# Nanobody variants against a thioredoxin family protein

The target is a thioredoxin family protein from Actinomycetes, possibly a single domain of it: MTRQRRQIILLTQADCALCDHAKRVLVRVAADHPLAVEEIGLDTPAGRDLAVRHGVLFAPGVLLDGTPFGYGRLSEKKLRKALTRHAPPRTHE

The binder starts as this nanobody, with both chains numbered sequentially as shown: DVQLQESGGGLVQAGGSLRLSCAASGSISSFFMTGWWRQAPGKEREFVARILLGKYPKLADSVKGRFTISIDSAENTLALQMNRLKPEDTAVYYCFAYEGREYWGQGTQVTVSS

This is the structural model for those sequences.
């Protein structure tokens, strides 16, 4: 059974240790949960737009399925819990 | 539920062009993300292009400079203009939308011959 991939947008900036931490967390979580991860720089128009829309105050920002998950240090435990509790409805595929 | 239907696929010689369209049951410009993925036989599905928030396009490196993604607001369609096609672009092309969850079209075949 193919599960729907959950979408993660990671808003980043240069010289950002918390962004590097978040990337490592996402690699580990992706081993257990199907994720589509896109990194978007806060120095781009799209990144600034997302940060303003979702109240991301400093890097990294994380959106899960198009809604704000958090910003700053990414918690692996919190993310895994959210992926379980808010799983999208299954489809026939 | 959002319904997506692709059209515009076909057989074309290398170097040629095709324009794919994707019709949607909802307003395409209002979706969080819309785009195109493709899958060649026996291979994994591959990202091609997307538009974020109806206004920020991104293309895969393998198609940059050759493909253009756009929204036609008057027709409420997502378009993929494919120029300078290569045999390696041969695949089923799927329209994709994300608004709370993933929605996929049924796919349209693009075949590029030598």
């Amino acid at each position: 059974m193919t599960r729907q991939r959950r979408q993660i947008i990671l808003l980043t900036q240069a010289d950002c240790a918390l962004c590097d931490h978040a990337k490592r967390v996402l690699v580990r979580v992706a081993a257990d949960h199907p994720l589509a991860v896109e990194e978007i720089g806060l120095d781009t128009p799209a990144g600034r737009d997302l940060a303003v829309r979702h109240g991301v105050l400093f890097a990294p920002g994380v959106l899960l399925d198009g809604t704000p998950f958090g910003y700053g240090r990414l918690s692996e435990k919190k993310l895994r819990k959210a992926l379980t509790r808010h799983a999208p409805p299954r489809t026939h595929e | 539920d959002v319904q997506l239907q692709e059209s515009g696929g076909g057989l074309v010689q290398a170097g040629g062009s095709l324009r794919l369209s994707c019709a949607a049951s909802g307003s395409i410009s209002s979706f969080f993300m819309t785009g195109w993925w493709r899958q060649a036989p026996g291979k994994e599905r591959e990202f091609v292009a997307r538009i974020l928030l109806g206004k920020y396009p991104k293309l895969a490196d393998s198609v940059k400079g050759r493909f253009t993604i756009s929204i036609d607001s008057a027709e409420n369609t997502l378009a993929l203009q494919m120029n300078r096609l290569k045999p390696e672009d041969t695949a089923v092309y799927y329209c994709f939308a994300y608004e709370g969850r993933e929605y996929w079209g049924q796919g349209t075949q693009v075949t590029v011959s030598s």

All structures and outcomes here are computed predictions about the binding interface, not measurements.

## 1. Lys55Arg

Does the Lys55Arg variant weaken or strengthen the binder's predicted association with the target? It does neither, so the starting design remains the parent, the best design so far.

In the binder's CDR2 loop, Lys55 forms a salt bridge with target Asp49 but lies near the like charge of target Arg53. Arginine keeps the bridge and loses that close approach, with no clear gain. Either positive side chain appears to serve.

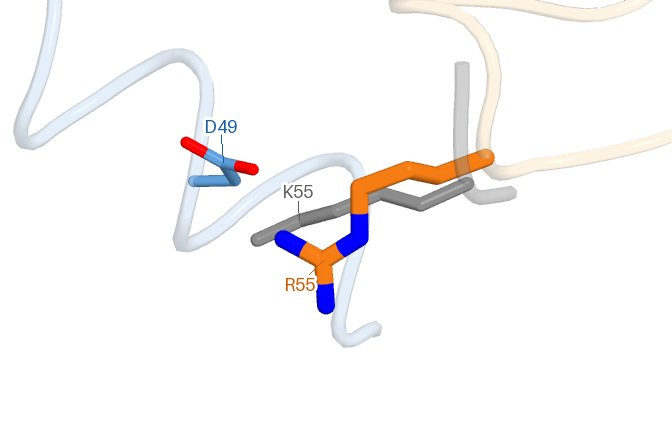
Lys55Arg beside target Asp49, with the old side chain gray, the new one orange and the target's residues blue. Each close-up shows one of several predicted models, with close polar atoms joined by dashes; only those that persist from model to model count as bonds in the text.

## 2. Met33Ile/Tyr98Ala

Does Met33Ile/Tyr98Ala confer improved recognition of the target? No, predicted recognition worsens, and the parent stays.

Met33 in CDR1 grazes target Gln7, Ile9 and Glu38. Tyr98 in CDR3 packs against target Gln7 and Asp65, hydrogen-bonding to the latter. The variant has no reliable pose, and either the branched isoleucine or the missing ring could be responsible.

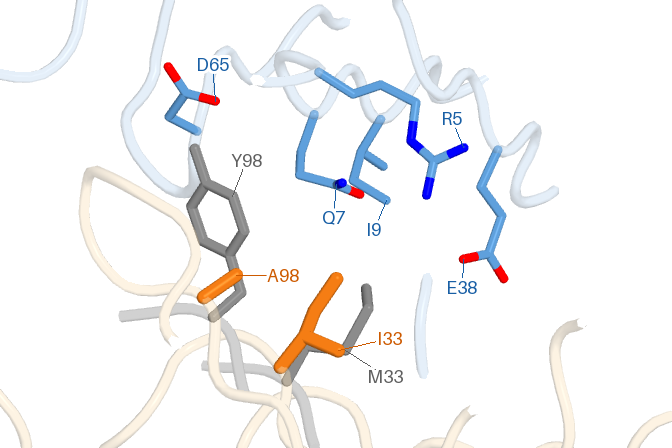
Met33Ile/Tyr98Ala with target Arg5, Gln7, Ile9, Glu38 and Asp65.

## 3. Arg50Lys

Does Arg50Lys improve or worsen binding to the target? It greatly worsens predicted binding and is dropped.

Arg50 in CDR2 forms a salt bridge with Glu38 on a target strand. Lysine keeps the charge, yet the variant cannot be placed with confidence. The site probably needs arginine's reach and its broad, hydrogen-bonding guanidinium group.

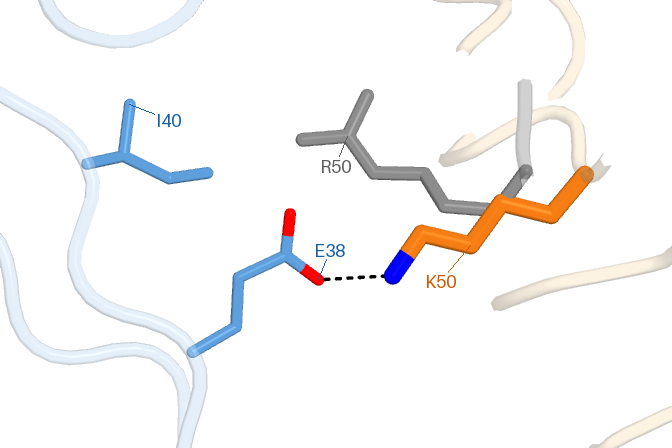
Arg50Lys with target Glu38 and Ile40.

## 4. Phe32Leu

Does Phe32Leu weaken or strengthen the association? It weakens the modelled association, leaving the parent unchanged.

Phe32 in CDR1 rests on a largely nonpolar patch of target Ile9, Leu63 and Gly66. With leucine, the binding position becomes uncertain. A smaller hydrophobic side chain may cover this patch less well than the flat ring does.

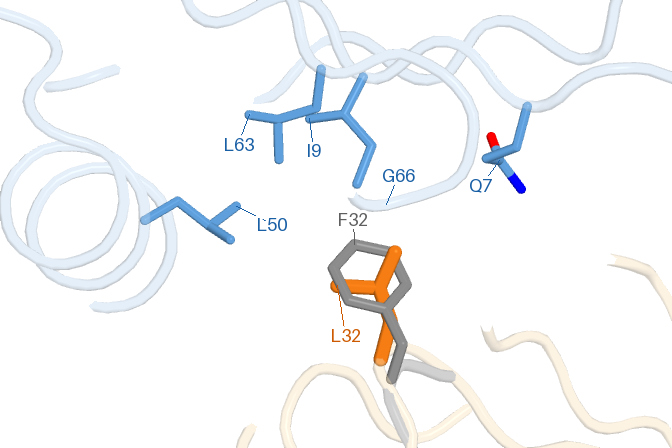
Phe32Leu with target Gln7, Ile9, Leu50, Leu63 and Gly66.

## 5. Met33Val/Leu52Glu

Does Met33Val/Leu52Glu give better recognition of the target? No, predicted recognition is far worse, and neither swap is kept.

Leu52 in CDR2 lightly touches target Ile9, Ile40, Ala46 and Leu50, all nonpolar. Glutamate would bring a charge among them, while valine shortens binder residue 33 near target Gln7. Either could explain why no dependable pose emerges.

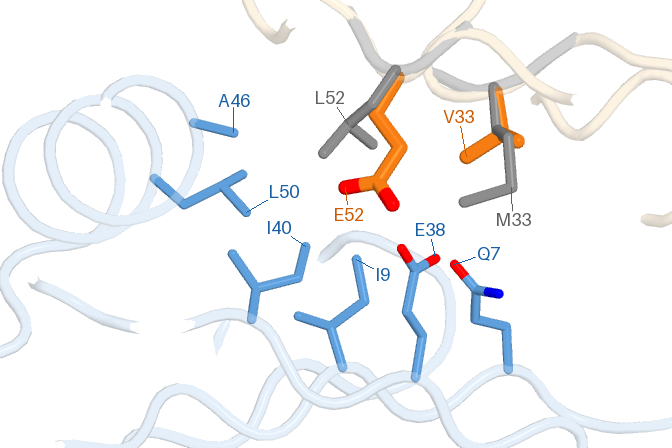
Met33Val/Leu52Glu overlaid on the parent's pose, with target Gln7, Ile9, Glu38, Ile40, Ala46 and Leu50.

## 6. Leu52Glu/Tyr98Glu

Is binding better or worse with Leu52Glu/Tyr98Glu? It is predicted to be much worse, so the parent stands.

Glutamate again replaces the leucine facing the target's nonpolar residues, and another replaces the tyrosine that hydrogen-bonds to target Asp65. The pose is unresolved. Burying a charge and pairing two acids are both plausible costs, which this variant cannot separate.

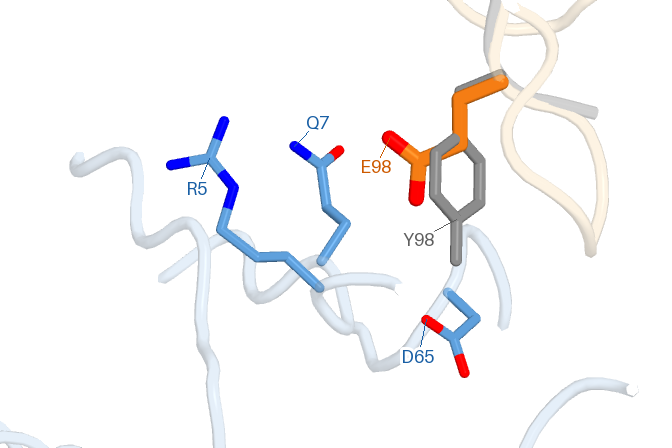
Tyr98Glu overlaid on the parent's pose, with target Arg5, Gln7 and Asp65.

## 7. Arg50Lys/Leu52Gly

Does Arg50Lys/Leu52Gly weaken or strengthen the association? It sharply weakens the predicted association and is discarded.

The variant alters the salt-bridge partner of target Glu38 and removes the side chain near target Ile40 and Leu50, leaving no trustworthy pose. Arg50Lys is very damaging by itself, so little can be concluded about the glycine.

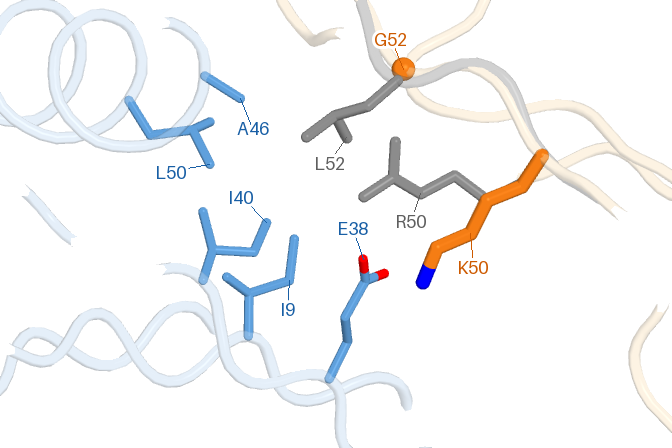
Arg50Lys/Leu52Gly overlaid on the parent's pose, with target Ile9, Glu38, Ile40, Ala46 and Leu50.

## 8. Leu53Tyr/Tyr98Ala

Does Leu53Tyr/Tyr98Ala confer improved recognition? Yes, predicted recognition improves, and this variant becomes the parent.

In CDR2, Tyr53 keeps leucine's packing against Leu50 and Arg53 on a target helix and adds a hydrogen bond to target His54. Ala98 gives up tyrosine's hydrogen bond and only brushes target Gln7 and Asp65.

The pose also shifts. Binder Phe32 now packs on target Asp65, binder Met33 packs on target Gln7, and binder Gly100 forms a backbone-to-backbone hydrogen bond with Asp65. The smaller alanine may let CDR3 settle closer, but neither swap can be credited alone.

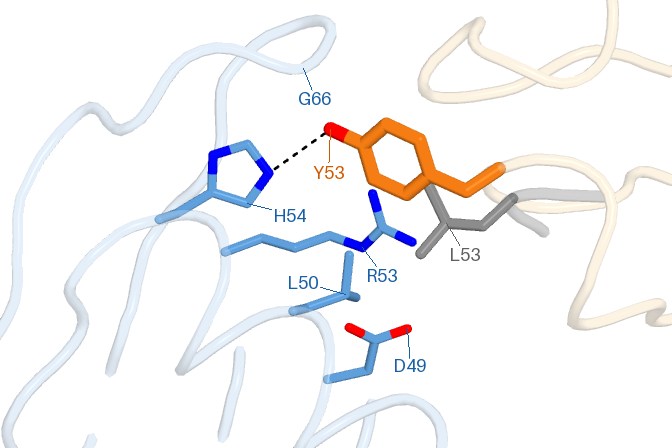
Leu53Tyr with target Asp49, Leu50, Arg53, His54 and Gly66.

## 9. Leu52Ser/Tyr56Leu

Does Leu52Ser/Tyr56Leu improve or worsen binding? It worsens computed binding greatly, and the parent is retained.

Tyr56 in CDR2 lies against Pro45, Ala46 and Asp49 of a target helix and hydrogen-bonds to Asp49. Leucine lacks both its ring and its hydroxyl, while serine puts a small polar group where Leu52 grazed target Ile40 and Leu50. Either change might account for the uncertain pose.

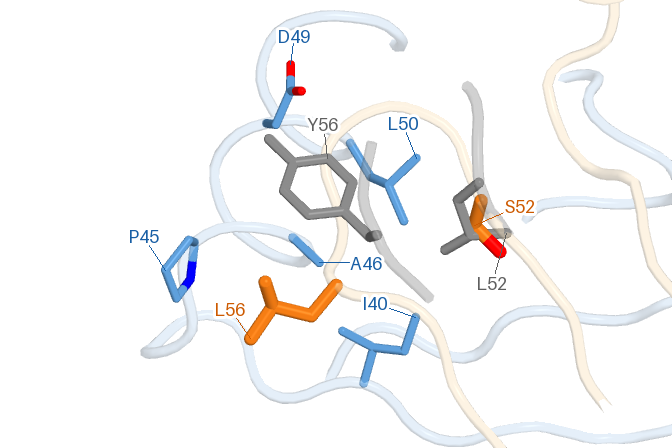
Leu52Ser/Tyr56Leu overlaid on the parent's pose, with target Ile40, Pro45, Ala46, Asp49 and Leu50.

## 10. Glu102Gln

Does Glu102Gln weaken or strengthen the association? It greatly strengthens the predicted association, making this the new parent.

Glu102 in CDR3 packs on target Gln4, Arg5 and Gln7, with a backbone hydrogen bond to Gln4 and a hydrogen bond to Gln7. Glutamine instead hydrogen-bonds to the backbone of Arg5 and to target Asp65, which it also packs against. Binder Ala98 gains packing on Asp65, and binder Trp104 on Gln4.

The likely reason is that a neutral amide can donate a hydrogen bond to Asp65, whereas a carboxylate would repel it.

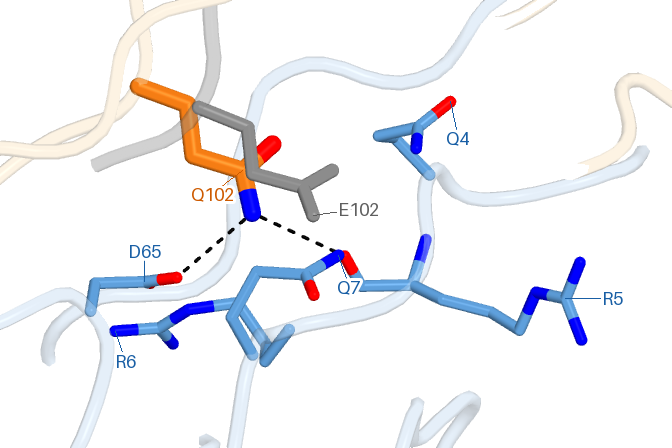
Glu102Gln with target Gln4, Arg5, Arg6, Gln7 and Asp65.

## 11. Tyr56Leu

Does Tyr56Leu by itself improve recognition? No, modelled recognition becomes far worse, and Tyr56 stays.

Even with Leu52 intact, this swap leaves no convincing pose. That suggests the binder depends on tyrosine's packing against target Pro45, Ala46 and Asp49, its hydrogen bond to Asp49, or both.

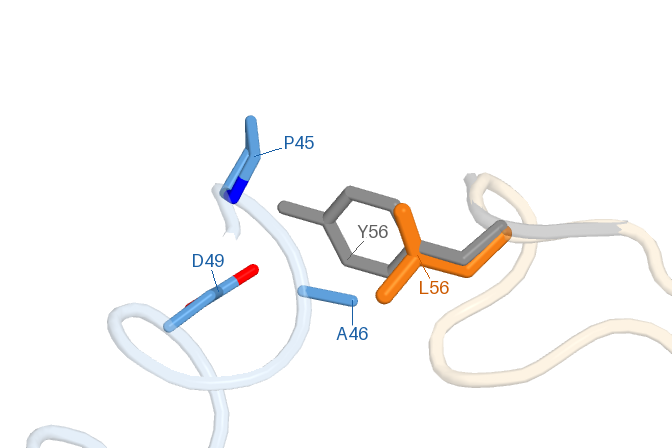
Tyr56Leu overlaid on the parent's pose, with target Pro45, Ala46 and Asp49.

## 12. Tyr53Trp

Is binding better or worse with Tyr53Trp? Predicted binding is far worse, so the swap is rejected.

Binder Tyr53 packs on target Leu50 and Arg53 while hydrogen-bonding to His54. Tryptophan is also aromatic, but the variant cannot be docked reliably. Its wider ring system may fit poorly against the helix, and it has no hydroxyl to offer His54.

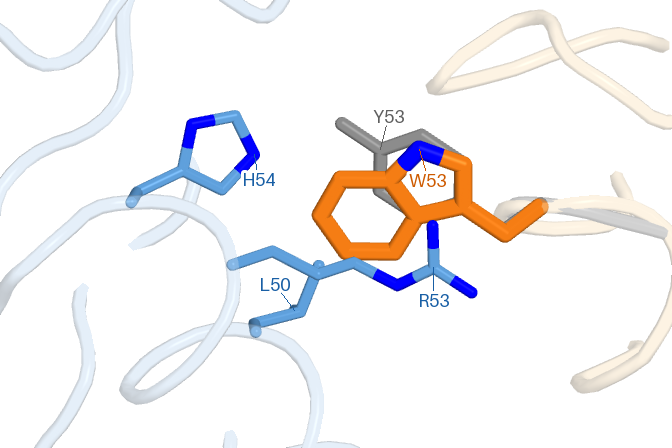
Tyr53Trp overlaid on the parent's pose, with target Leu50, Arg53 and His54.

## 13. Tyr53Leu/Phe96Gly

Does Tyr53Leu/Phe96Gly weaken or strengthen the association? It severely weakens the computed association, and the parent holds.

Returning to leucine removes the hydroxyl that bonds to target His54. Phe96, at the base of CDR3, has no steady target contact in this parent, though glycine there could loosen the loop. The pose is uncertain, and since the starting design binds in the model with Leu53, that swap need not be the whole cause.

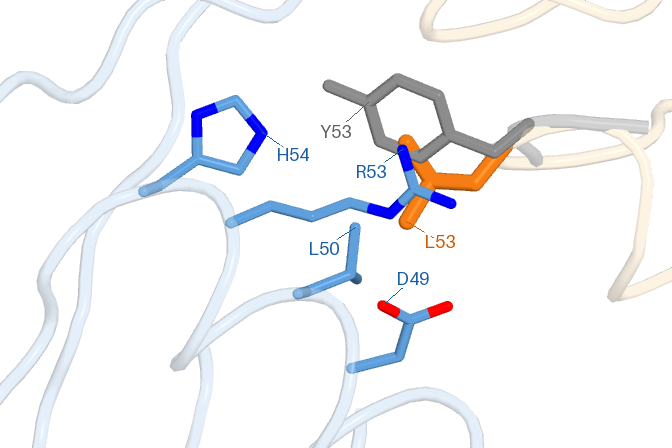
Tyr53Leu overlaid on the parent's pose, with target Asp49, Leu50, Arg53 and His54.

## 14. Glu99Tyr

Does Glu99Tyr confer improved recognition? No, predicted recognition falls steeply, and the swap is not kept.

Glu99 in CDR3 only skims target Asp65, yet with tyrosine no reliable pose is found. So slight a contact does not explain the size of the loss.

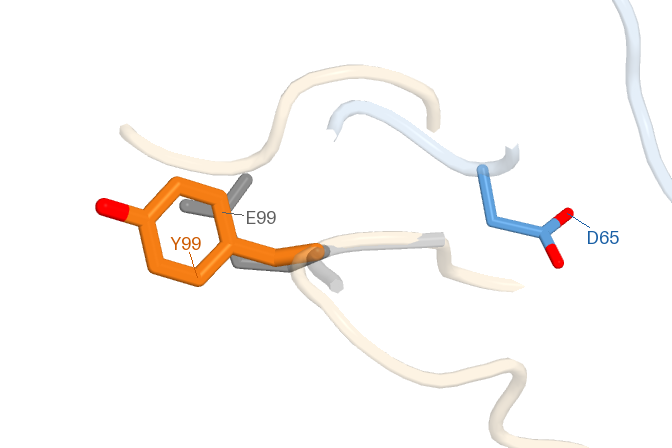
Glu99Tyr overlaid on the parent's pose, with target Asp65.

## 15. Glu99Arg

Does Glu99Arg improve or worsen binding? It makes modelled binding much worse, so Glu99 remains.

A positive charge near target Asp65 looks attractive, but the pose again becomes uncertain. The contacts offer no explanation. Glu99 may help shape the loop that presents binder Gly100 and Gln102 to the target.

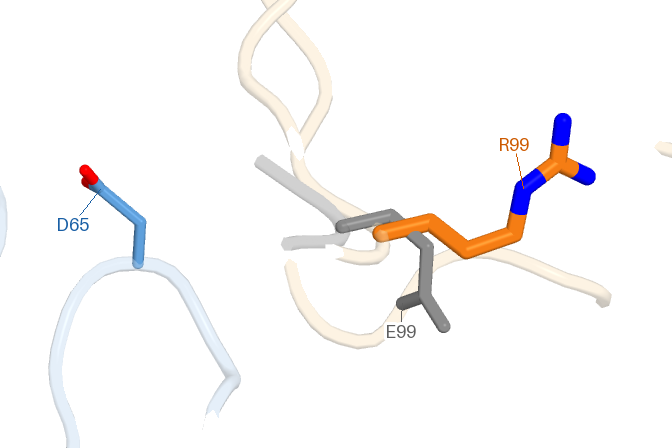
Glu99Arg overlaid on the parent's pose, with target Asp65.

## 16. Arg50Ser/Phe96Tyr

Does Arg50Ser/Phe96Tyr weaken or strengthen the association? It greatly weakens the predicted association, and the parent is unchanged.

The salt bridge from binder residue 50 to target Glu38 disappears and the binder adopts a different pose. Ser50 hydrogen-bonds to target Arg48, and Tyr96 packs on target Val52 where phenylalanine had no steady contact. These new contacts apparently cannot replace the old interface. The result fits an anchoring role for Arg50, though Phe96Tyr may contribute.

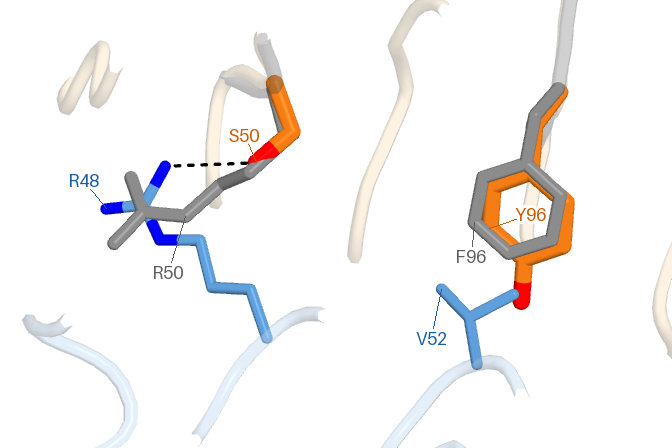
Arg50Ser/Phe96Tyr with the parent overlaid on the variant's pose, showing target Arg48 and Val52.

## 17. Lys58Glu/Glu99Asp

Does Lys58Glu/Glu99Asp give better recognition? No, recognition is predicted to be far worse, and both swaps are dropped.

Lys58 in CDR2 forms a salt bridge with target Glu38, so glutamate would turn attraction into repulsion. Aspartate shortens binder residue 99, near target Asp65, where other swaps have already proved costly. Either could underlie the lack of a dependable pose.

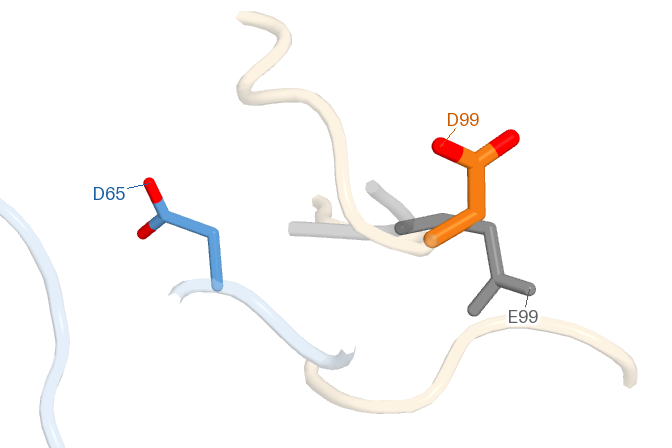
Glu99Asp overlaid on the parent's pose, with target Asp65.

## 18. Met33Gln

Is binding better or worse with Met33Gln? Computed binding is much worse, so methionine stays.

In this parent, Met33 packs against target Gln7. Glutamine is similar in length but polar, and the variant has no well-defined pose. Together with the isoleucine and valine variants, which each carry a second swap, this hints at a need for a flexible, unbranched, nonpolar side chain.

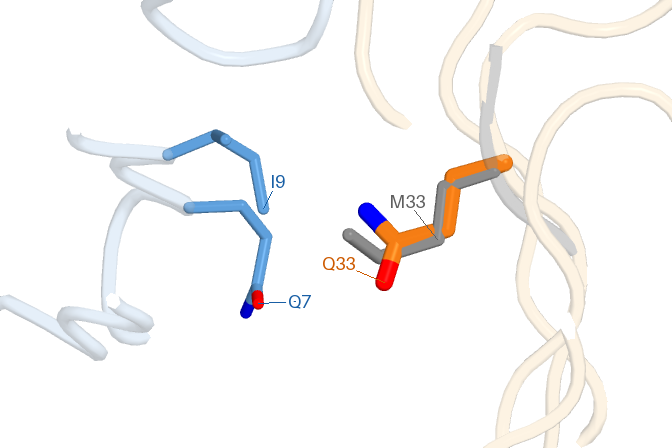
Met33Gln overlaid on the parent's pose, with target Gln7 and Ile9.

## 19. Phe31Leu/Lys58Arg

Does Phe31Leu/Lys58Arg weaken or strengthen the association? It strengthens the predicted association, and both swaps are carried forward.

Arg58 keeps lysine's salt bridge with target Glu38 and also packs against that residue. Position 31 in CDR1 makes no steady target contact as either phenylalanine or leucine. Arginine's broader contact is the more visible explanation, but an indirect effect of Leu31 cannot be excluded.

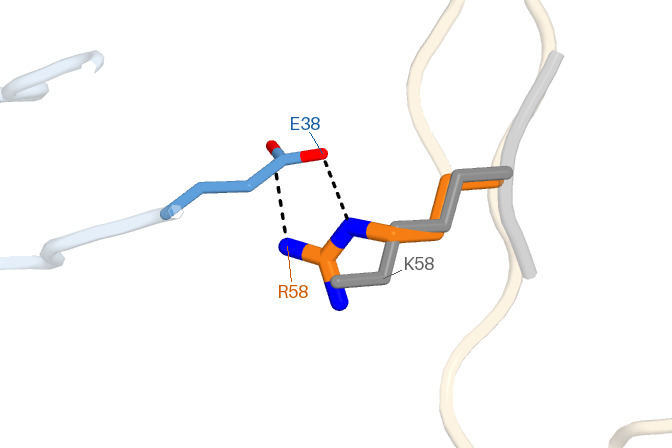
Lys58Arg with target Glu38.

## What this target wants from a binder

The best design carries Phe31Leu/Leu53Tyr/Lys58Arg/Tyr98Ala/Glu102Gln: DVQLQESGGGLVQAGGSLRLSCAASGSISSLFMTGWWRQAPGKEREFVARILYGKYPRLADSVKGRFTISIDSAENTLALQMNRLKPEDTAVYYCFAAEGRQYWGQGTQVTVSS

Its interface is modelled with confidence, and its predicted binding is far better than the starting design's.

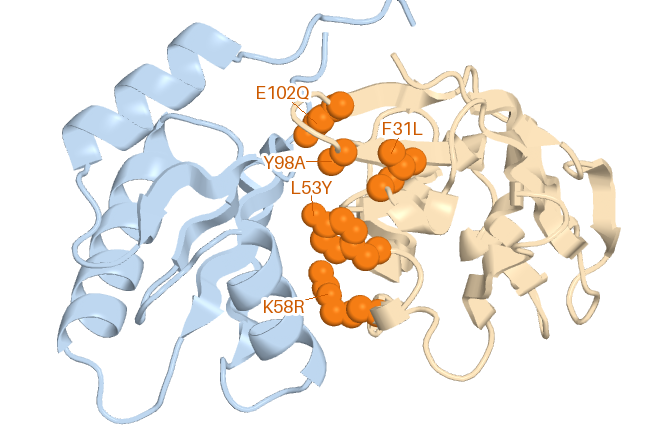
The whole final complex, with the target pale blue, the binder pale orange and side chains that differ from the start as orange spheres.

In CDR2, the predictions favor positive charge facing the target's acids. Target Glu38 pairs with binder Arg50, for which lysine is a poor substitute, and with Arg58. Target Asp49 accepts lysine or arginine at binder position 55. Tyrosines at 53 and 56 suit the target's helical surface, combining packing with hydrogen bonds to target His54 and Asp49, respectively.

In CDR1, the predictions favor Phe32 over the patch around target Ile9 and Leu63, and Met33 against target Gln7. In CDR3, they favor a neutral amide at 102, the clearest gain from a single swap. Gln102, the Gly100 backbone and the small Ala98 all meet target Asp65, while binder Phe96 packs on Gln7 in the final model. The framework contributes too: binder Trp37 packs on target Arg5, binder Glu44 forms a salt bridge with it, and binder Trp104 rests on target Gln4.

The predictions argue against leucine at binder positions 32 or 56, tryptophan at 53, glutamine at 33 and an acid at 102. Every variant that replaces Leu52 or reverses the charge at 58 also fares poorly, though always alongside another swap. Glu99 is best left alone despite its faint contact with the target.